Side-chain substitutions in a minibinder against a type III secretion chaperone

The target was a CesD/SycD/LcrH family type III secretion system chaperone from the PVC group.

Target sequence: MEVNKEMIEAAAKKIAGDMTTVRELKGITDAEMEAVYSLGFNFYQTGNIENAEKVFKFLVLFDHFNPKYWIGMGAVLQVKKQYQGAITAYAYASFLDIKDPKPQYHAAECYLALGDRANASSALAALERFAPENTERGREYRAKAAELKALVDGDK

Starting binder sequence: MKISRKEFRKAIKVLILLMKALKEEGNEEDAEDLEELVREIIKAFPDYDVDDEDYREFEEELEEALQ

Here is the predicted structure of the unmutated complex.
């Protein structure tokens, strides 16, 4: 099965309607899912992008409510330069956890890679609006966003 | 950075569990894709500090799950 923008959008629509995950129906624990996540993350970090993509596909299949699995899917697609699919995955991750700045930052990177400065600016604006100012992660990504915003805006 | 032997072993066993869950639902296409993934990972074992007994155990669990 080919992973592309249309597949990610279809998955997102199905997820908006489904209240129960496959892992819950089968009694698969958080610790069991975490083991698979660690493997997928390791594949991603070591450049085994093909296997990382397959692992994240199954992670989102079994637990579509976990934003970090969607971030992993987005990261894999971004490395493959499948920017529209990555943006869709990151958008769903932001929907699931609006205060996490990471998906909006990487969506902005993907928009900029596509030459879509307007949507890159919108993603960074969403980051600035919702990222917590009182956490290290929020402050880190606000600083990163300011640097990227300079590129989006040109000589500003 | 490197996944531990313990973590790798657990991840493989869980992937086989997920494959069984897909077969139980009649989702044979995704179950076959997951079986293929498990077999690919097992063939790449030199990178994960596991031994021949580990791989024999994985093969036995995979075969049992496919019955």
């Amino acid at each position: 099965m080919e992973v592309n923008k249309e597949m990610i959008e279809a998955a997102a629509k199905k997820i908006a309607g489904d209240m129960t995950t496959v892992r819950e129906l089968k009694g698969i624990t958080d610790a069991e899912m975490e083991a698979v996540y660690s493997l997928g993350f390791n594949f991603y970090q070591t450049g085994n992008i093909e296997n990382a993509e397959k692992v994240f596909k199954f992670l989102v299949l079994f637990d579509h409510f976990n934003p970090k699995y969607w971030i992993g899917m987005g990261a894999v697609l971004q490395v493959k330069k499948q920017y529209q699919g990555a943006i869709t995955a990151y958008a769903y991750a932001s929907f699931l956890d609006i205060k996490d700045p990471k998906p909006q930052y990487h969506a902005a990177e993907c928009y900029l890679a596509l030459g879509d400065r307007a949507n890159a600016s919108s993603a960074l604006a969403a980051l600035e609006r919702f990222a917590p100012e009182n956490t290290e992660r929020g402050r880190e990504y606000r600083a990163k966003a300011a640097e990227l915003k300079a590129l989006v805006d040109g000589d500003k | 950075m490197k996944i531990s032997r313990k973590e790798f072993r657990k991840a493989i066993k869980v992937l086989i569990l997920l494959m069984k869950a897909l077969k139980e639902e009649g989702n044979e296409e995704d179950a076959e894709d997951l079986e293929e993934l498990v077999r690919e990972i097992i063939k790449a074992f030199p990178d994960y500090d596991v031994d021949d007994e580990d791989y024999r155990e994985f093969e036995e669990e995979l075969e049992e799950a496919l019955q």

All structures and outcomes described here came from computational prediction, and no affinity was measured.

The first mutant combined Ala21Leu, Leu37Met and Ile41Gln, which, when placed in the starting design, were predicted to be highly unfavorable to binding. Leu21 kept contact with target Lys26 but lost Phe62, and Met37 kept target Val55 while exchanging Lys54 and Phe58 for Asn51. Gln41 set a polar amide against target Phe43, and the salt bridge from binder Glu24 to target Lys26 disappeared. Poorer coverage of the aromatic residues may have been responsible. The starting design remained the template, the best design so far and the parent of the next mutant.

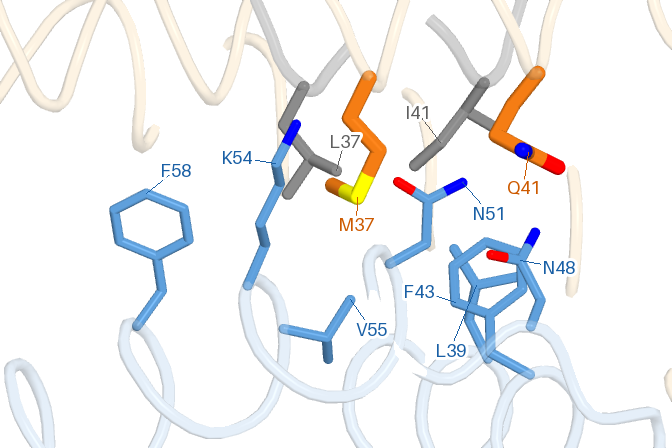
Leu37Met and Ile41Gln near target Phe43, Asn51, Val55 and Phe58, with old side chains in gray, new ones in orange and target residues in blue. These views use one predicted model apiece and draw its polar contacts as dashes; the text follows the consensus of the predictions, so the two can differ.

Once Leu18Ile, Asp30Tyr and Leu34Phe were introduced, the binder was predicted to become much weaker. Its pose shifted, and Tyr30 lay against target Met19 and Leu61, without the salt bridge that Asp30 had made to target Lys57. Phe34 still met target Phe58, but binder residues 18, 21 and 22 all lost target Phe62. The altered shapes may together have displaced the first helix from this hydrophobic surface.

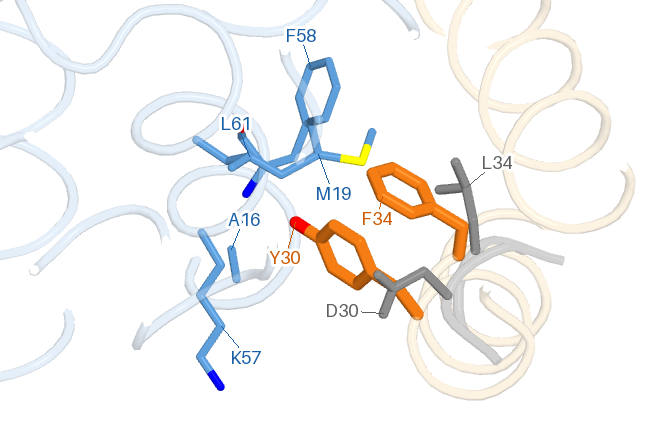
Asp30Tyr and Leu34Phe with target Met19, Lys57, Phe58 and Leu61.

Predicted binding by the Ala11Arg, Leu37Ile and Ile41Val mutant trailed that of the template by a wide margin. The binder could not be placed reliably, so the new contacts were unknown. Ala11 had sat against target Ala35 and Leu39, where a long, charged arginine would plausibly be hard to accommodate, although the accompanying substitutions could also have contributed.

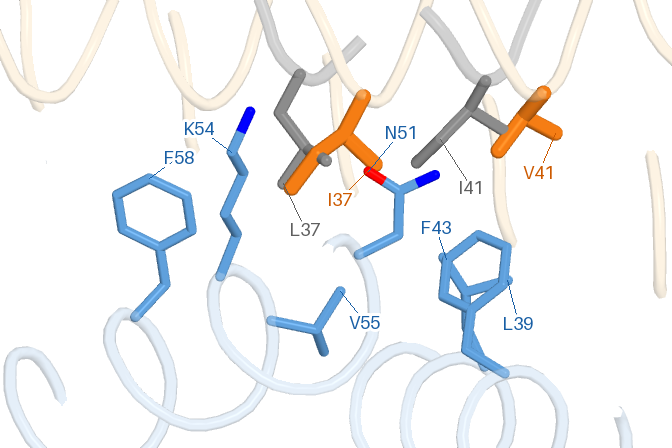
Leu37Ile and Ile41Val with target Phe43, Lys54, Val55 and Phe58.

The modeled complex suggested that Glu7Leu left binding essentially unchanged. Glu7, in the first helix, had no persistent partner, whereas Leu7 rested on target Ala35 and Ser38. These small side chains perhaps offered too little nonpolar surface to reward a leucine, and the substitution was not kept.

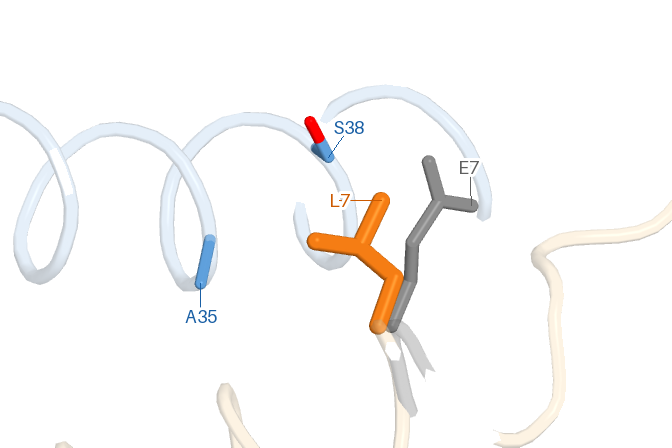
Glu7Leu with target Ala35 and Ser38.

Glu24Tyr, when placed in the template, appeared strongly unfavorable to predicted binding. Glu24, in the first helix, had formed a salt bridge with target Lys26, while the uncharged tyrosine found no lasting contact. The binder also lost the contact of Ala21 with target Phe62 and the salt bridge of Glu40 with target Lys54. Because this substitution was made alone, it suggested that the glutamate helped to hold this end of the helix in position.

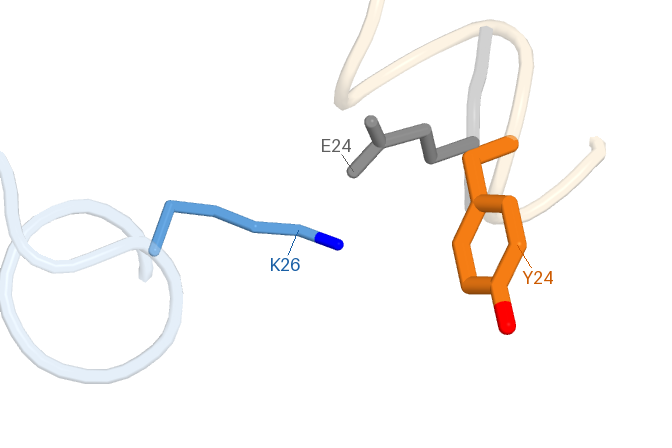
Glu24Tyr with target Lys26.

Once Ile3Met was introduced, the binder was predicted to become tighter. In the N-terminal loop, Ile3 had contacted target Leu39 and Asn42, whereas Met3 lay across Ser38 and Leu39. The gain came despite the loss of a backbone hydrogen bond between binder Met1 and target Asn42, possibly because the flexible, unbranched methionine fitted the helix surface better. This mutant became the template.

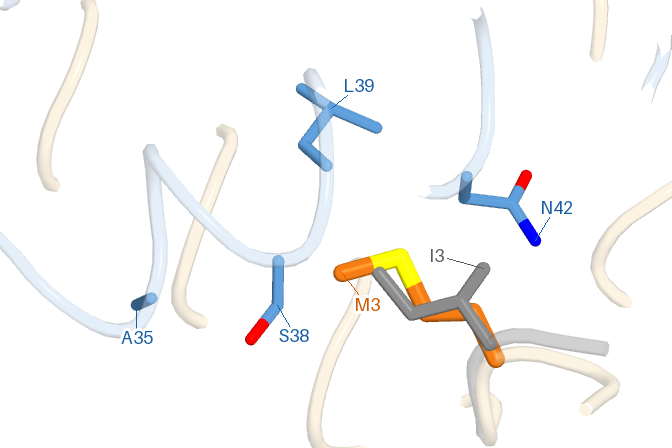
Ile3Met with target Ser38, Leu39 and Asn42.

Computed binding by the Met1Ser, Met3Ile and Glu24Trp mutant fell far short of the template's. Ser1, like Met1, only grazed the target, and Ile3 contacted target Ser38, Leu39 and Asn42. Trp24 merely brushed target Lys26, with no salt bridge. The individual effects were not separated, but both the return to isoleucine and an aromatic residue at position 24 were expected from earlier mutants to be costly.

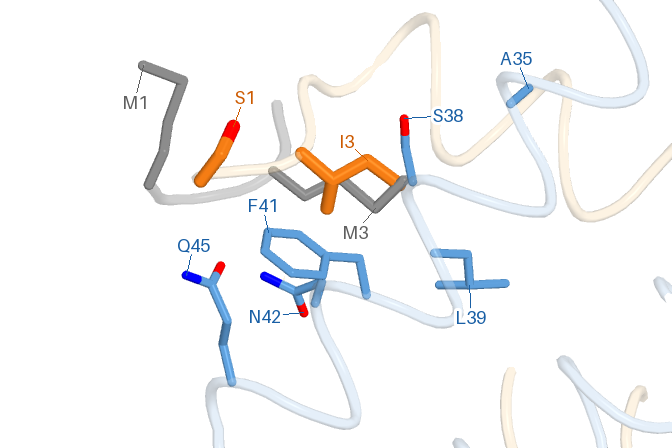
Met3Ile and Met1Ser with target Ser38, Leu39, Asn42 and Gln45.

The modeled complex suggested that Glu25Ala loosened binding relative to the template. Glu25 had rested against target Lys26, whereas the short alanine made only a glancing contact with target Thr21. Binder Asp33 also lost its salt bridge to target Lys57. Target Lys26 thus seemed to favor a second long, acidic neighbor alongside binder Glu24.

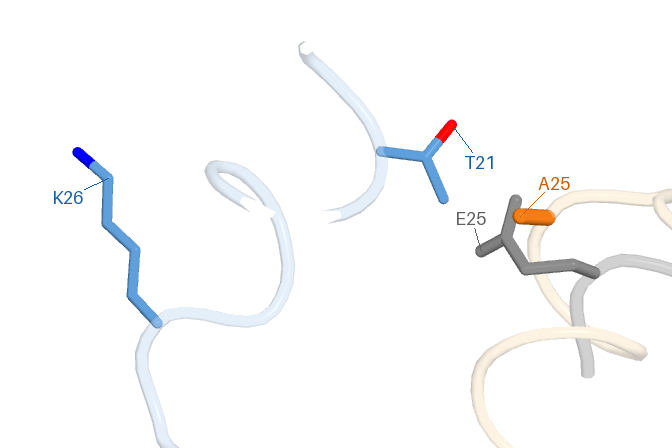
Glu25Ala with target Thr21 and Lys26.

Ala11Ile, Glu24Asp and Leu34Thr together appeared highly unfavorable to predicted binding. No dependable arrangement of the complex emerged, leaving only the former contacts as a guide. Isoleucine added bulk where Ala11 had faced target Ala35 and Leu39, aspartate shortened the reach toward target Lys26, and threonine offered target Phe58 a smaller, more polar partner. Any of these could have mattered.

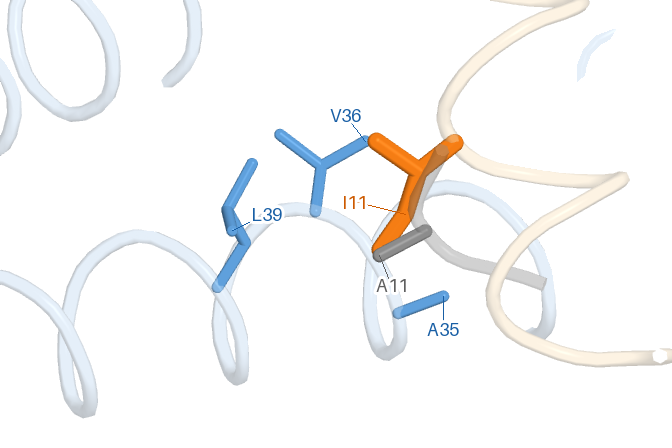
Ala11Ile with target Ala35, Val36 and Leu39.

With Lys10Glu, Leu22Phe and Asp30Glu introduced, the binder was predicted to become far weaker. Glu10 largely withdrew from target Ala35 and placed a negative charge near target Glu32. Phe22 kept target Phe58 but exchanged Phe62 for Met19 and Leu61, while Glu30 moved from target Leu61 to Ala16. Binder Ala21 also lost target Phe62, and binder Leu37 lost target Phe58. Disturbed packing around these rings was a plausible cause, though no single substitution could be blamed.

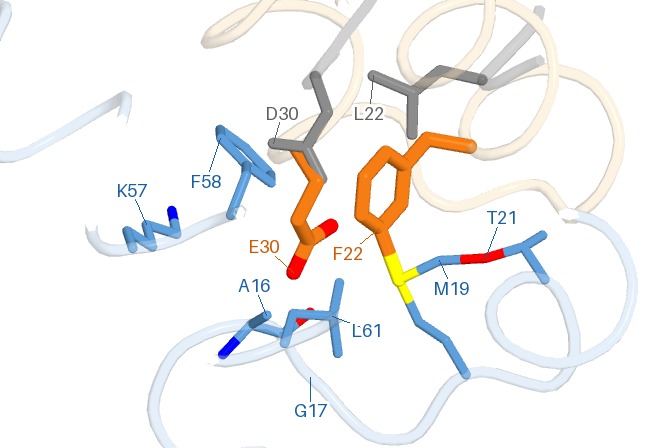
Leu22Phe and Asp30Glu with target Ala16, Met19, Phe58 and Leu61.

Predicted binding by the Glu40Asp mutant resembled that of the template. In this template Glu40, in the second helix, only skimmed target Asn51, and Asp40 was similarly distant from target Lys54. Binder Met1 regained its backbone hydrogen bond to target Asn42 without evident benefit, and Glu40 was retained.

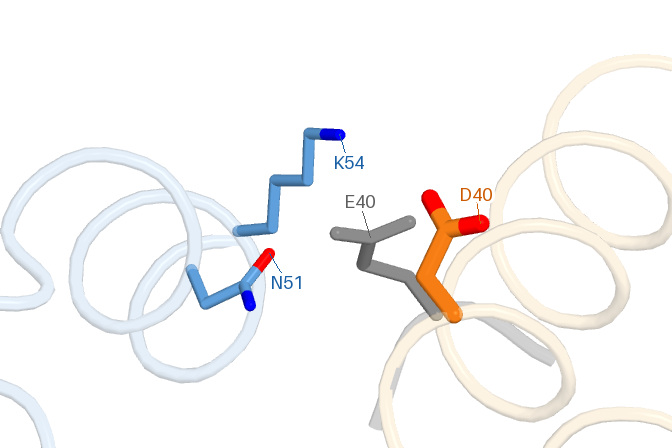
Glu40Asp with target Asn51 and Lys54.

The modeled complex suggested that Leu17Lys tightened binding to the target. Leu17, in the first helix, had scarcely reached target Ile28 and Glu32. Lys17 lay against both and formed a salt bridge with Glu32. Lysine probably suited this site because its hydrocarbon stem could cover nonpolar surface while its amino group met the carboxylate. The substitution was carried forward with Met3 in the new template.

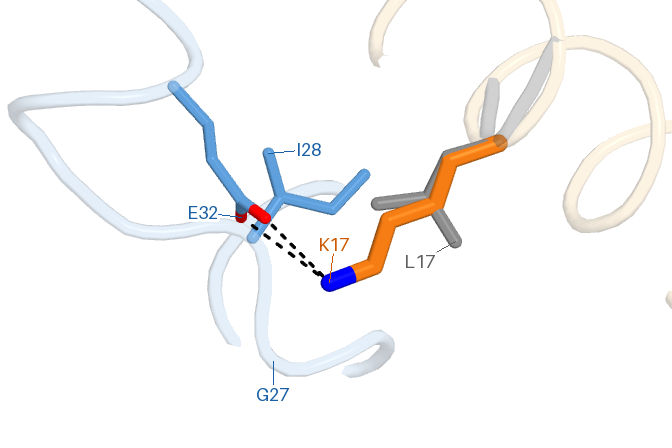
Leu17Lys with target Gly27, Ile28 and Glu32.

Leu34Ala, when placed in this template, appeared unfavorable to predicted binding. Residue 34, in the second helix, contacted target Phe58 both before and after, but a methyl group presumably buried less of the ring than leucine had. Binder Lys17 also packed less closely against target Glu32, and a new contact between binder Ile41 and target Leu39 did not compensate.

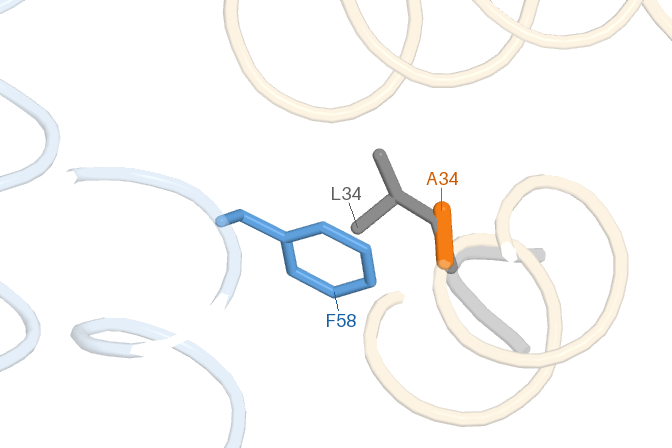
Leu34Ala with target Phe58.

Once Glu40Asp was introduced into the Lys17 template, the binder was predicted to be neither tighter nor weaker. Here Glu40 had formed a salt bridge with target Lys54, which the shorter aspartate hardly reached. This intermittent ion pair therefore seemed to contribute little, and the template stood.

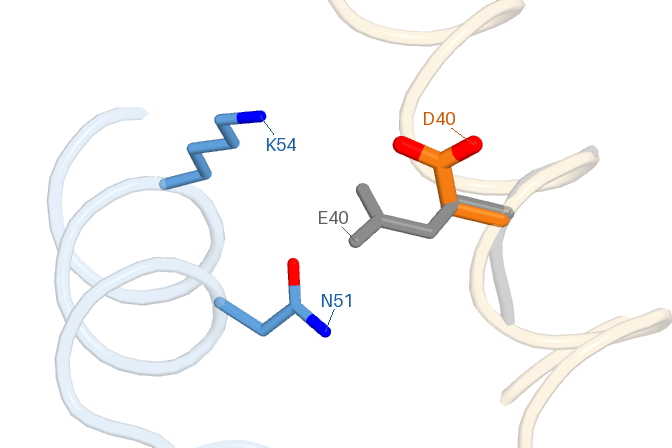
Glu40Asp with target Asn51 and Lys54.

Predicted binding by the Met1Asn, Val14Thr and Leu18Met mutant surpassed that of the template. Asn1 made a backbone hydrogen bond to target Asn42, which Met1 had only approached, and Thr14 preserved the contacts of valine with target Glu32 and Val36. Met18 kept target Phe62 and exchanged Ile28 for Met33. Binder Lys17 gained a hydrogen bond to the backbone of target Gly27, while packing less against Glu32. A better fit of methionine and the added hydrogen bonds may have helped, but the credit could not be divided. All three substitutions entered the template.

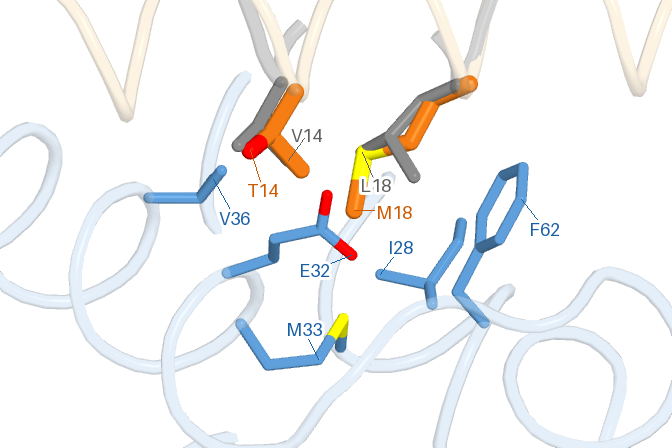
Leu18Met and Val14Thr with target Ile28, Glu32, Met33, Val36 and Phe62.

The modeled complex suggested that Lys2His, Asp33Glu and Glu40Asp together did not change binding. His2 came only loosely near target Asn42, and residue 40 remained marginal. Glu33, unlike Asp33, formed a salt bridge with target Lys57 and lay against Phe58. Binder Asp30 also gained contact with that ring, but binder Leu37 lost it, perhaps offsetting any advantage. None of the substitutions was adopted.

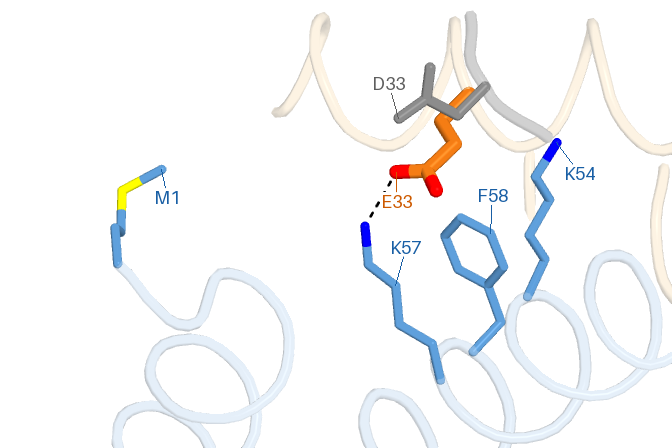
Asp33Glu with target Lys54, Lys57 and Phe58.

Glu7Leu, when placed in the current template, appeared inconsequential for predicted binding. Glu7 had lightly touched target Ala35, and leucine again covered Ala35 and Ser38, while binder Tyr48 gained contact with target Asn42. As before, extra contact at this position brought no advantage, and Glu7 stayed.

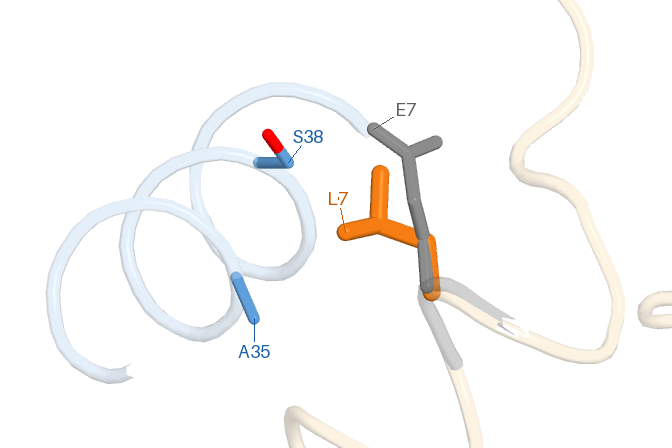
Glu7Leu with target Ala35 and Ser38.

Once Asp30Tyr, Leu37Trp and Ile41Val were introduced, the binder was predicted to be about as tight as the template, which was retained. Tyr30 gave up the salt bridge to target Lys57, and Val41 lost target Leu39 and receded from Phe43. Trp37 left target Phe58 but reached Phe43 and formed a hydrogen bond with Asn51, while binder Asp33 paired with target Lys54. The large indole may have made up for the smaller valine. Tyr30 and Val41 had each appeared in a mutant predicted to be far weaker, so their effects seemed to depend on the surrounding residues.

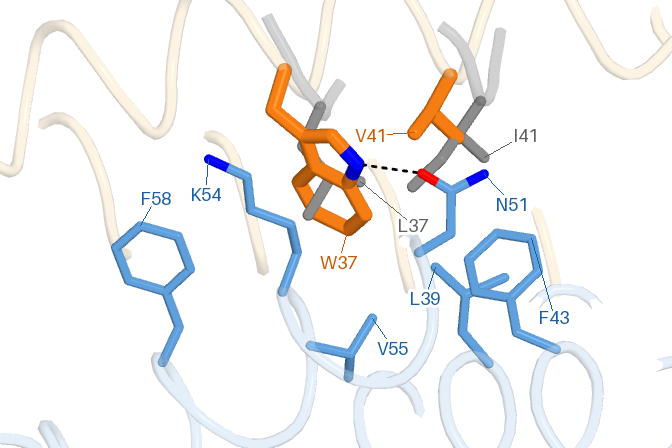
Leu37Trp and Ile41Val with target Phe43, Asn51, Lys54, Val55 and Phe58.

Computed binding by the Asp33Glu mutant resembled that of the template. The additional methylene turned marginal contacts into a salt bridge with target Lys57 and packing against Phe58. The contacts did not explain the lack of benefit, although binder Asp30 already paired with that lysine in the template. Asp33 was kept.

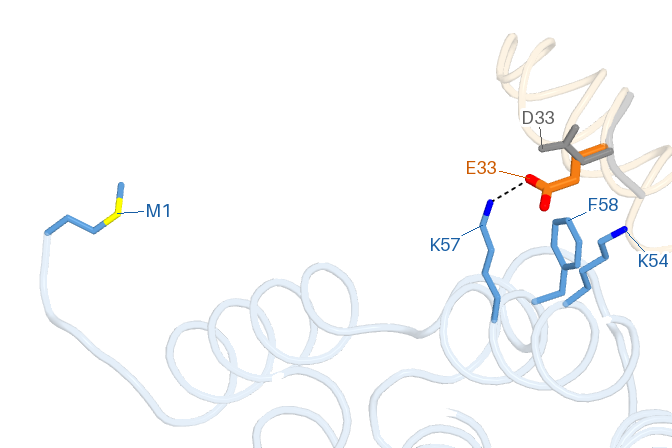
Asp33Glu with target Lys54, Lys57 and Phe58.

The best design overall carried Met1Asn, Ile3Met, Val14Thr, Leu17Lys and Leu18Met. It was predicted to bind far better than the starting design, and its interface was modeled with confidence.

Final binder sequence: NKMSRKEFRKAIKTLIKMMKALKEEGNEEDAEDLEELVREIIKAFPDYDVDDEDYREFEEELEEALQ

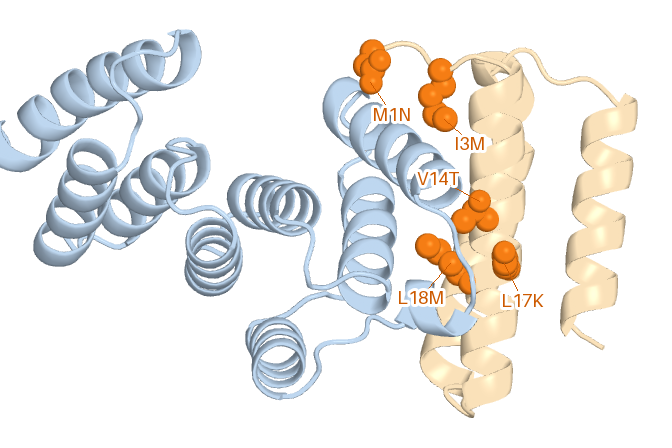
The whole final complex, with the target in pale blue, the binder in pale orange and side chains that differ from the start as orange spheres.

Taken together, the predictions favored a binder that covered the target's hydrophobic surface with closely fitting, mostly aliphatic side chains. Binder Met18, Ala21 and Leu22 met target Phe62, while binder Leu22, Leu34 and Leu37 surrounded target Phe58, with leucine preferred to alanine at position 34. Binder Ile41 covered target Leu39 and Phe43. Along the target helix bearing Ala35, Val36 and Leu39, the binder presented Phe8, Ala11, Thr14 and Leu15, and methionine was preferred to isoleucine at position 3.

Around this core, the predictions favored long, complementary charged residues: lysine at binder position 17 for target Glu32 and the Gly27 backbone, and glutamates at positions 24 and 25 for target Lys26. They argued against replacing either glutamate or truncating Leu34. Enlarging Ala11 and disturbing the packing around target Phe62 also appeared best avoided, although that evidence came mainly from combined substitutions. The substitutions tried at binder positions 7, 33 and 40 made little predicted difference, even when they added a contact or a salt bridge.